Researcher: This site on an NAD-dependent epimerase/dehydratase domain-containing protein mixes arginines and lysines with methionines, leucines and phenylalanines. How can a 74-residue minibinder accommodate the charges while covering the greasy surface?

Target: MTVTRTLRRPRILIVGCGDVGLRCVERLRGRARVFALTSQPSRRATLRDAGTLPLVGDLDVRGSLARLAGLAPVVLHLAPPQKAGDDDRRTQALIAALTARRRAPSRPSTGYGAIGRLRSTTTPGSLPPPAIHGGAATGPSRHALSTRPDARAASRRKASAIVPERAFAPACRLPARLRIVYASTTGVYGDCGGARIDETRVVQPATPRARRRVAAERRLRRATARGALAATIARIPGIYAADRLPLARLAKGTPALAQADDVYTSHIHADDLAAILVRLATHGRPSRVIHASDDSELKMGAYFDRVADAFGIARAPRVSRADAERQIDPMLLSFMRESRRLSNRRLKRELRVRLRYPTVDDFLRTLPPRA

Starting binder: MDFIEKLKKMVEELEKNGDSMEMYRKYHKEMKKLLKENGAKLSKEEKKEAKEQFDHFYDLFEKFANKEMGIGYS

Modeller: Its helices and C-terminal tail have to share that work. Every structure and outcome here is computed, and none is measured. Each variant is compared with the template, the best design so far.

Researcher: Is E15→L + K51→E + D59→I beneficial, detrimental or neutral?

Modeller: Detrimental, by prediction, with no reliable pose. In the template, binder E15 forms a salt bridge with target K83, and binder D59 with target R209 and R212, while binder K51 has no steady partner. Removing both acids plausibly costs the pairing with this basic patch, though no replacement is tested alone.

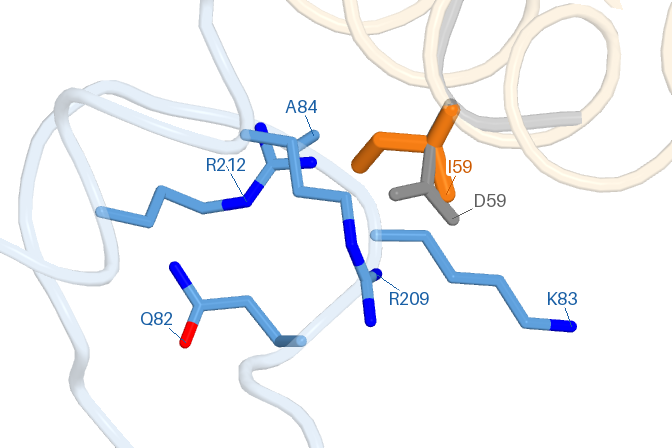
D59→I overlaid on the earlier pose near target K83, R209 and R212, with the old side chain gray, the new one orange and target residues blue. Each close-up shows one of several predicted models, with close polar atoms joined by dashes; some don't hold up in repeat predictions, and the text doesn't count them.

Researcher: What is your estimate for E52→Y + S74→D?

Modeller: Binding is preserved, by this estimate. Position 52, on the binder's third helix, rests against target A84 either way. At the tail's tip, serine only grazes the target, whereas aspartate pairs with target R209. That salt bridge brings no net gain, perhaps because the charge must shed water. The template stays.

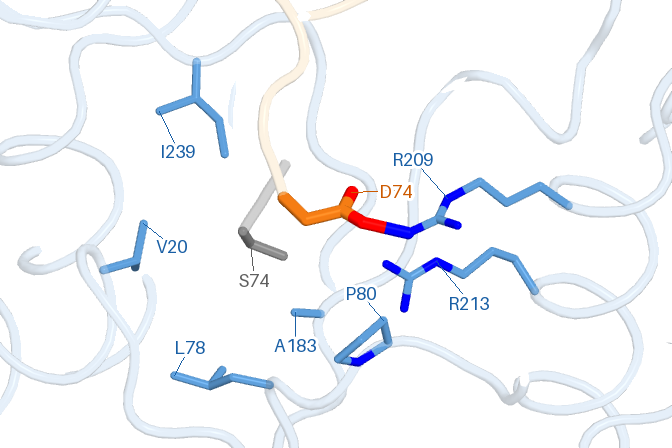
S74→D among target A183, R209, R213 and I239.

Researcher: Does H56→I + I71→M bring stronger binding?

Modeller: Yes, stronger binding is predicted, and this becomes the template. Binder I56 lies against target K83 as histidine did, and may suit the lysine's hydrocarbon stem. In the tail, the longer M71 keeps target G238 and also reaches H267. Binder E52 leaves target A84. Either replacement could supply the gain.

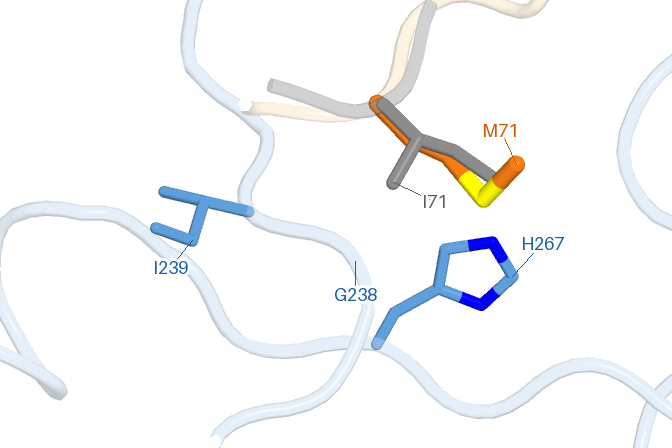
I71→M beside target G238, I239 and H267.

Researcher: Would E15→Q + Y58→D be worth keeping?

Modeller: No, predicted binding declines. Neutral glutamine on the first helix gives up the salt bridge to target K83 and hardly reaches it. Binder Y58 leans on target M331, while aspartate finds no lasting partner. Both losses could matter.

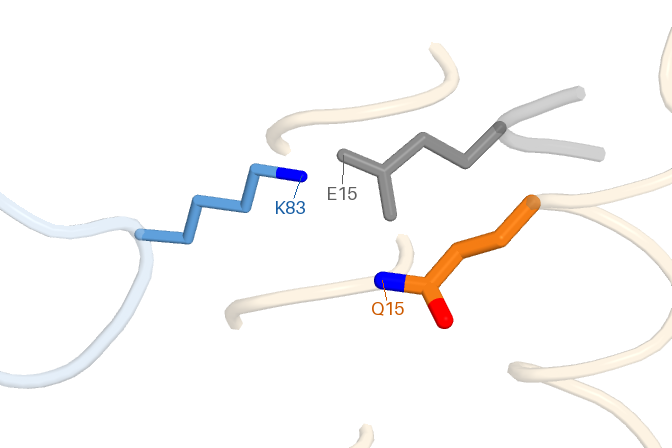
E15→Q near target K83.

Researcher: Is M21→Y + D55→F an improvement?

Modeller: No, it's a large step backward in the prediction, and the pose becomes uncertain. In the template, binder M21 on the second helix meets target D329, while binder D55 sits on target A84 and hydrogen bonds to the G85 backbone. Phenylalanine cannot make that bond, and either ring might crowd its neighbours.

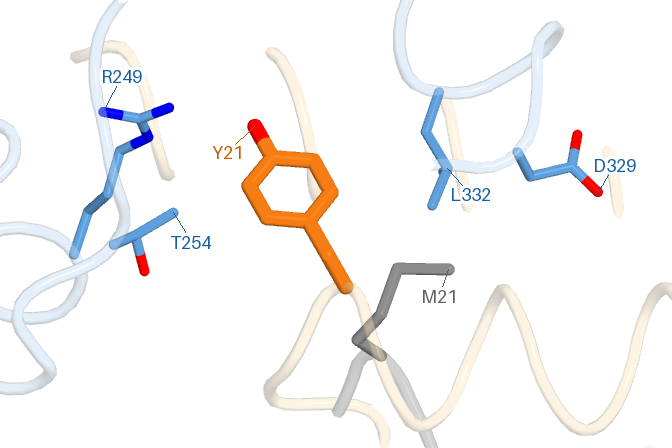
M21→Y with target R249, T254, D329 and L332.

Researcher: How would you label M69→L + M71→T + S74→Q?

Modeller: Beneficial, as modelled, so all three carry forward. Binder L69, ending the third helix, retains target M300 and F335 and adds L332 and M336, a good setting for a nonpolar side chain. Binder T71 shifts from target G238 and H267 to T265, and binder Q74 gains a backbone hydrogen bond with target R209.

Other bonds rearrange: binder E62 and G70 gain hydrogen bonds to target T207 and H267, while the E62 and E68 salt bridges and the G72 backbone bond disappear. Fuller hydrophobic packing may outweigh those losses.

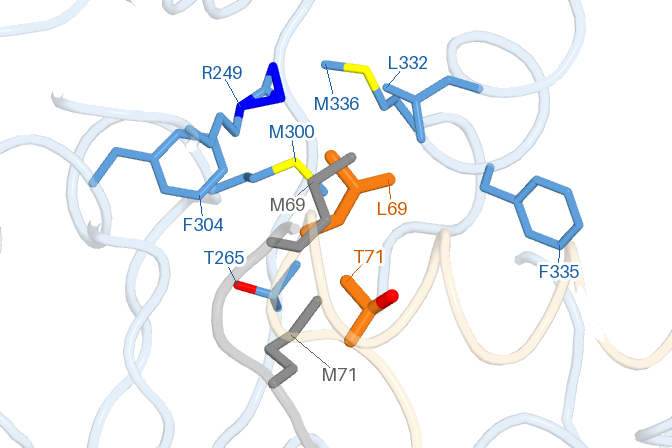
M69→L + M71→T with target T265, M300, L332, F335 and M336.

Researcher: Does D55→Y + F57→L + L69→M strengthen, weaken or preserve binding?

Modeller: It weakens it greatly, by this estimate, leaving no trustworthy pose. The replacements disturb binder D55 on target A84, binder F57 on target M331, and binder L69 in the hydrophobic patch. Earlier templates hold a pose with methionine at 69, so I suspect the other two, especially another ring at 55.

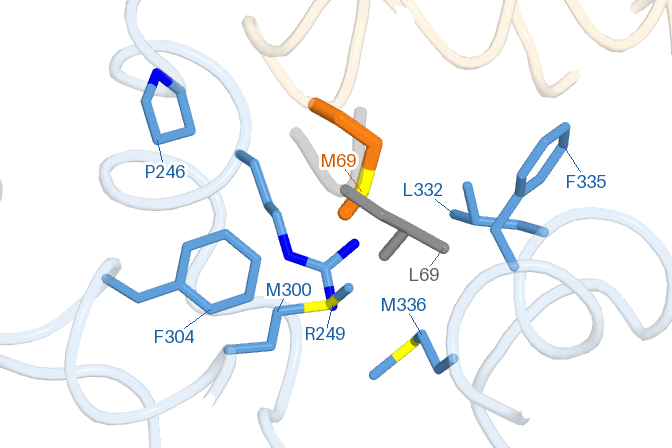
L69→M near target M300, F304, L332, F335 and M336.

Researcher: Is binding stronger with R25→Y + D55→N + G72→A?

Modeller: No, modelled binding weakens. Binder Y25 touches target D329 and M331 but forfeits arginine's salt bridge to D329. Binder N55 leaves target A84, and position 72 makes only glancing contacts before and after. Binder E22 gains a salt bridge to target K252, but binder K63 approaches the like-charged target R209. Poorer charge matching is a possible cause.

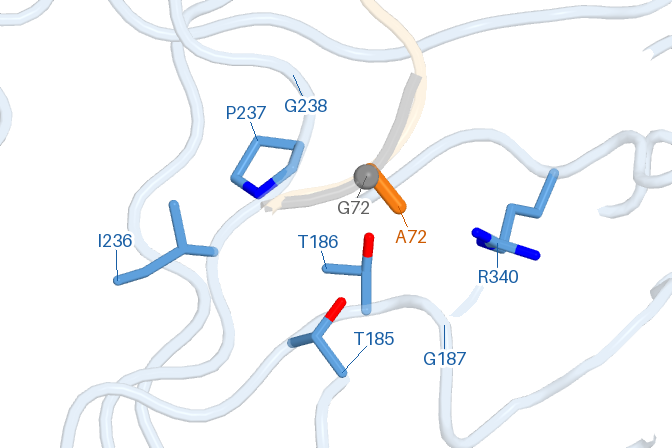
G72→A near target T185, I236, P237 and G238.

Researcher: Would E68→W + Q74→I be worth adopting?

Modeller: Not especially; computed binding barely changes, so the template stays. Binder E68 makes little contact here, whereas tryptophan spreads over target R249, T254, I328, L332 and M336. Binder I74 nestles among target V20, L78, A183, I236 and I239, with a backbone bond to R213 instead of R209. However, binder L69 loses target L332, and the E62 and G70 hydrogen bonds go. Gains and losses may cancel.

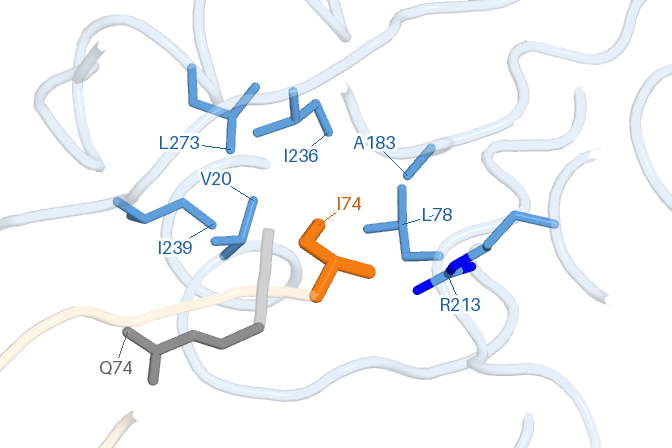
Q74→I among target V20, L78, A183, R213, I236 and I239.

Researcher: Does E62→W + L69→F + T71→V improve on the template?

Modeller: Yes, a predicted improvement, and the new template. Binder W62 gives up glutamate's hydrogen bond to target T207 but still covers R209 and F335; an indole suits both arginine and aromatic neighbours. Binder F69 keeps leucine's partners and adds target R249, while binder V71 moves from target T265 to G238. Binder E68 regains its salt bridge to target K252. The rings may fill this surface better, though the credit can't be divided.

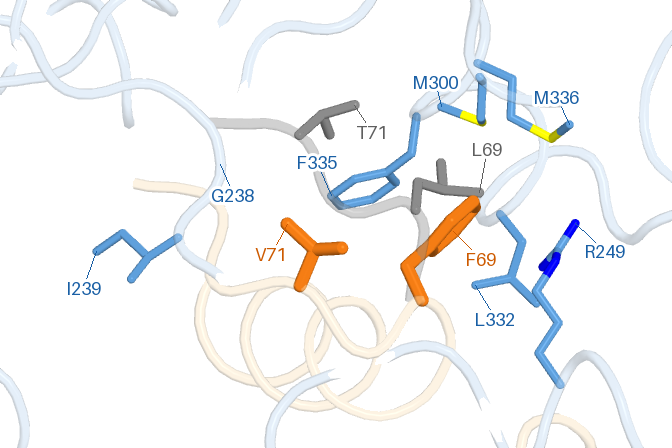
L69→F + T71→V with target G238, R249, M300, L332 and F335.

Researcher: Which label fits G72→S + Q74→I?

Modeller: Beneficial, by prediction, and both are kept. Binder S72 preserves glycine's backbone bond to target I239, packs against that residue and adds a hydrogen bond to target R244. Binder I74 sits against nonpolar target A183 and I236, keeping the backbone bond to R213 but losing that to R209. Binder V71 also reaches target I239. Since Q74→I earlier gives no net gain alongside E68→W, its value may depend on its company.

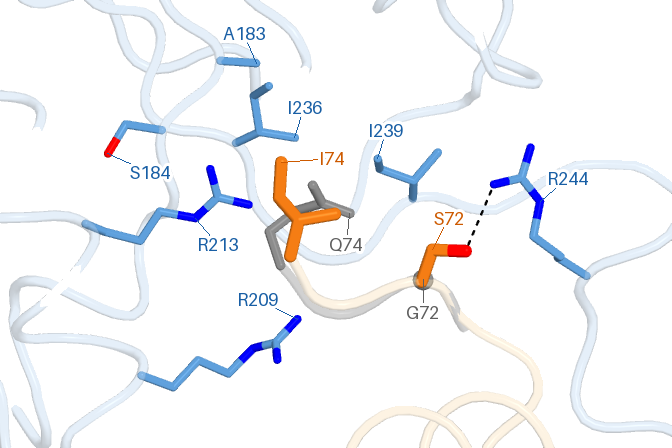
Q74→I + G72→S with target A183, R213, I236, I239 and R244.

Researcher: What do you expect from M21→I + E68→W?

Modeller: Weaker binding, by this estimate. Binder I21 keeps methionine's partners, target D329 and L332. Binder W68 trades the salt bridge with target K252 for packing on R249 and T254, and binder F69 loses its contacts with target R249 and F304. The neighbouring rings may compete for space.

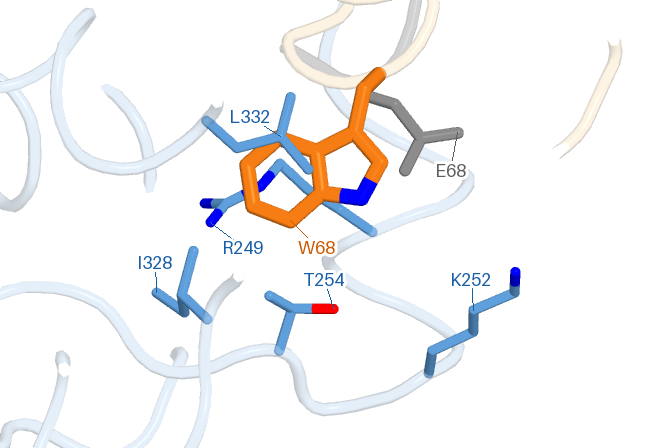
E68→W beside target R249, K252, T254 and L332.

Researcher: Does Y58→D + E68→W bind more strongly?

Modeller: No, predicted binding weakens. Neither residue at binder position 58 holds a steady contact in this setting. Binder W68 again gives up target K252, and binder F69 again loses target R249 and F304. That repetition points toward tryptophan, though aspartate might also destabilize the helix.

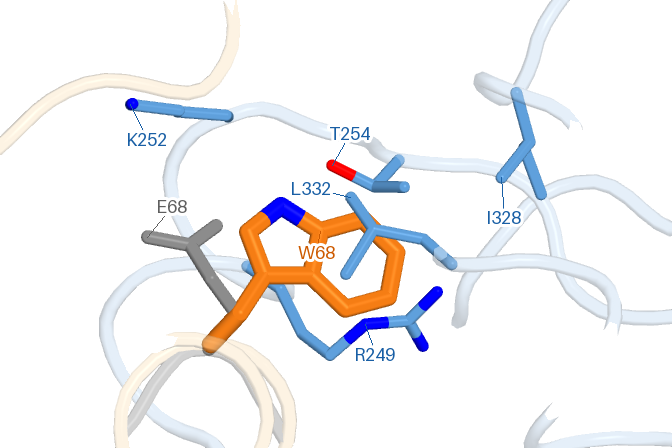
E68→W with target R249, K252, I328 and L332.

Researcher: Is M21→I + W62→M + E68→W worth keeping?

Modeller: No, modelled binding declines. Binder I21 and M62 keep their predecessors' partners, but the same losses recur at 68 and 69. Binder S72 also stops packing against target I239, while binder Y73 gains a backbone bond with target R209. Tryptophan at 68 may be tolerable beside L69, with the salt bridge already absent, yet costly beside F69.

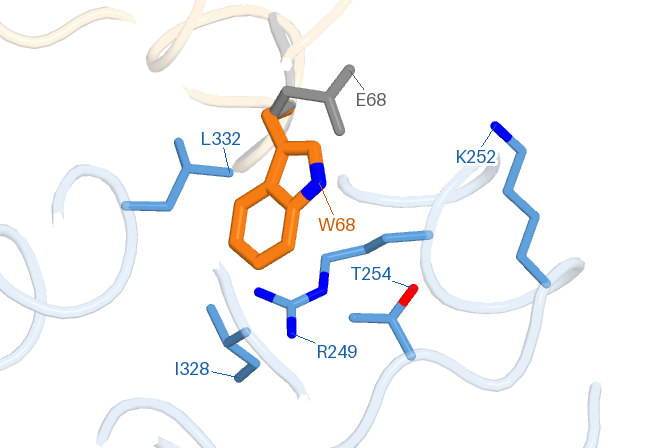
E68→W near target R249, K252, T254 and I328.

Researcher: Is A65→I + S72→F an improvement?

Modeller: No, it's a predicted step backward. Binder I65 meets target F335, as alanine does. Binder F72 keeps the backbone bond to target I239, but only packs against R244, where serine hydrogen bonds. Binder M21, F61 and E68 all lose target L332, suggesting that added bulk shifts the helices.

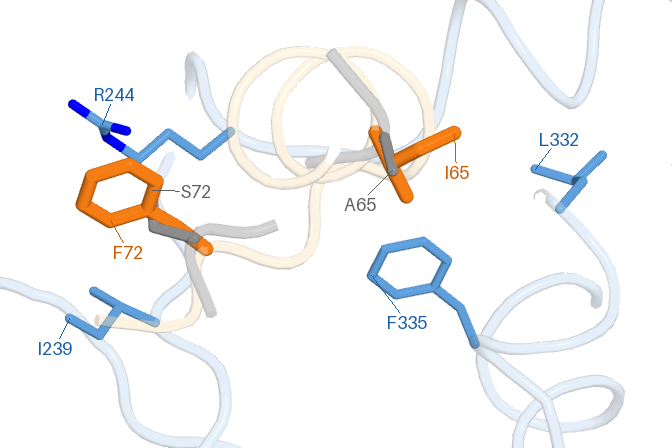
S72→F + A65→I with target I239, R244, L332 and F335.

Researcher: Which design comes out best overall?

Modeller: The one carrying H56→I + E62→W + M69→F + I71→V + G72→S + S74→I relative to the start. Its predicted binding is far better, and its modelled interface is confident.

Final binder: MDFIEKLKKMVEELEKNGDSMEMYRKYHKEMKKLLKENGAKLSKEEKKEAKEQFDIFYDLFWKFANKEFGVSYI

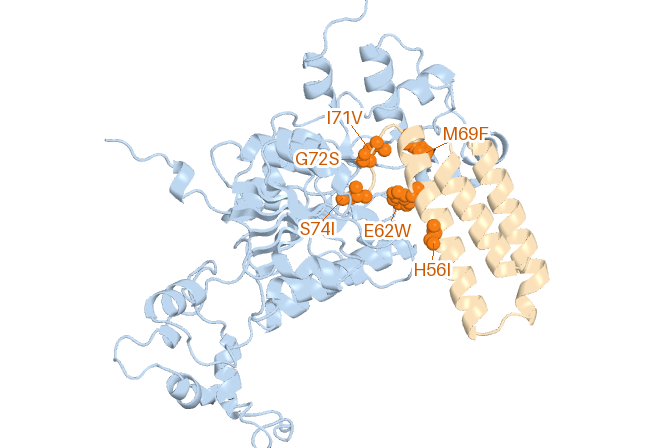
The final complex, with the target pale blue, the binder pale orange and the changed side chains as orange spheres.

Researcher: What does this target want from a binder?

Modeller: The predictions favor a hydrophobic centre, with binder F57, F61, W62 and F69 and a small A65 covering target M300, M331, L332, F335 and M336. In the tail, they favor nonpolar V71 and I74 near target G238, I239 and I236, with a small polar S72 bonding to I239 and R244.

Around the rim, they favor matched charges: binder E15, D59 and E68 opposite target K83, R209 and K252, and binder R25 opposite target D329. Binder D55 is worth retaining against target A84 and G85.

They argue against stripping those charges, putting rings at 55, adding bulk at 65 and 72, or placing tryptophan at 68 beside F69. Each lesson is an inference from replacements made in combination.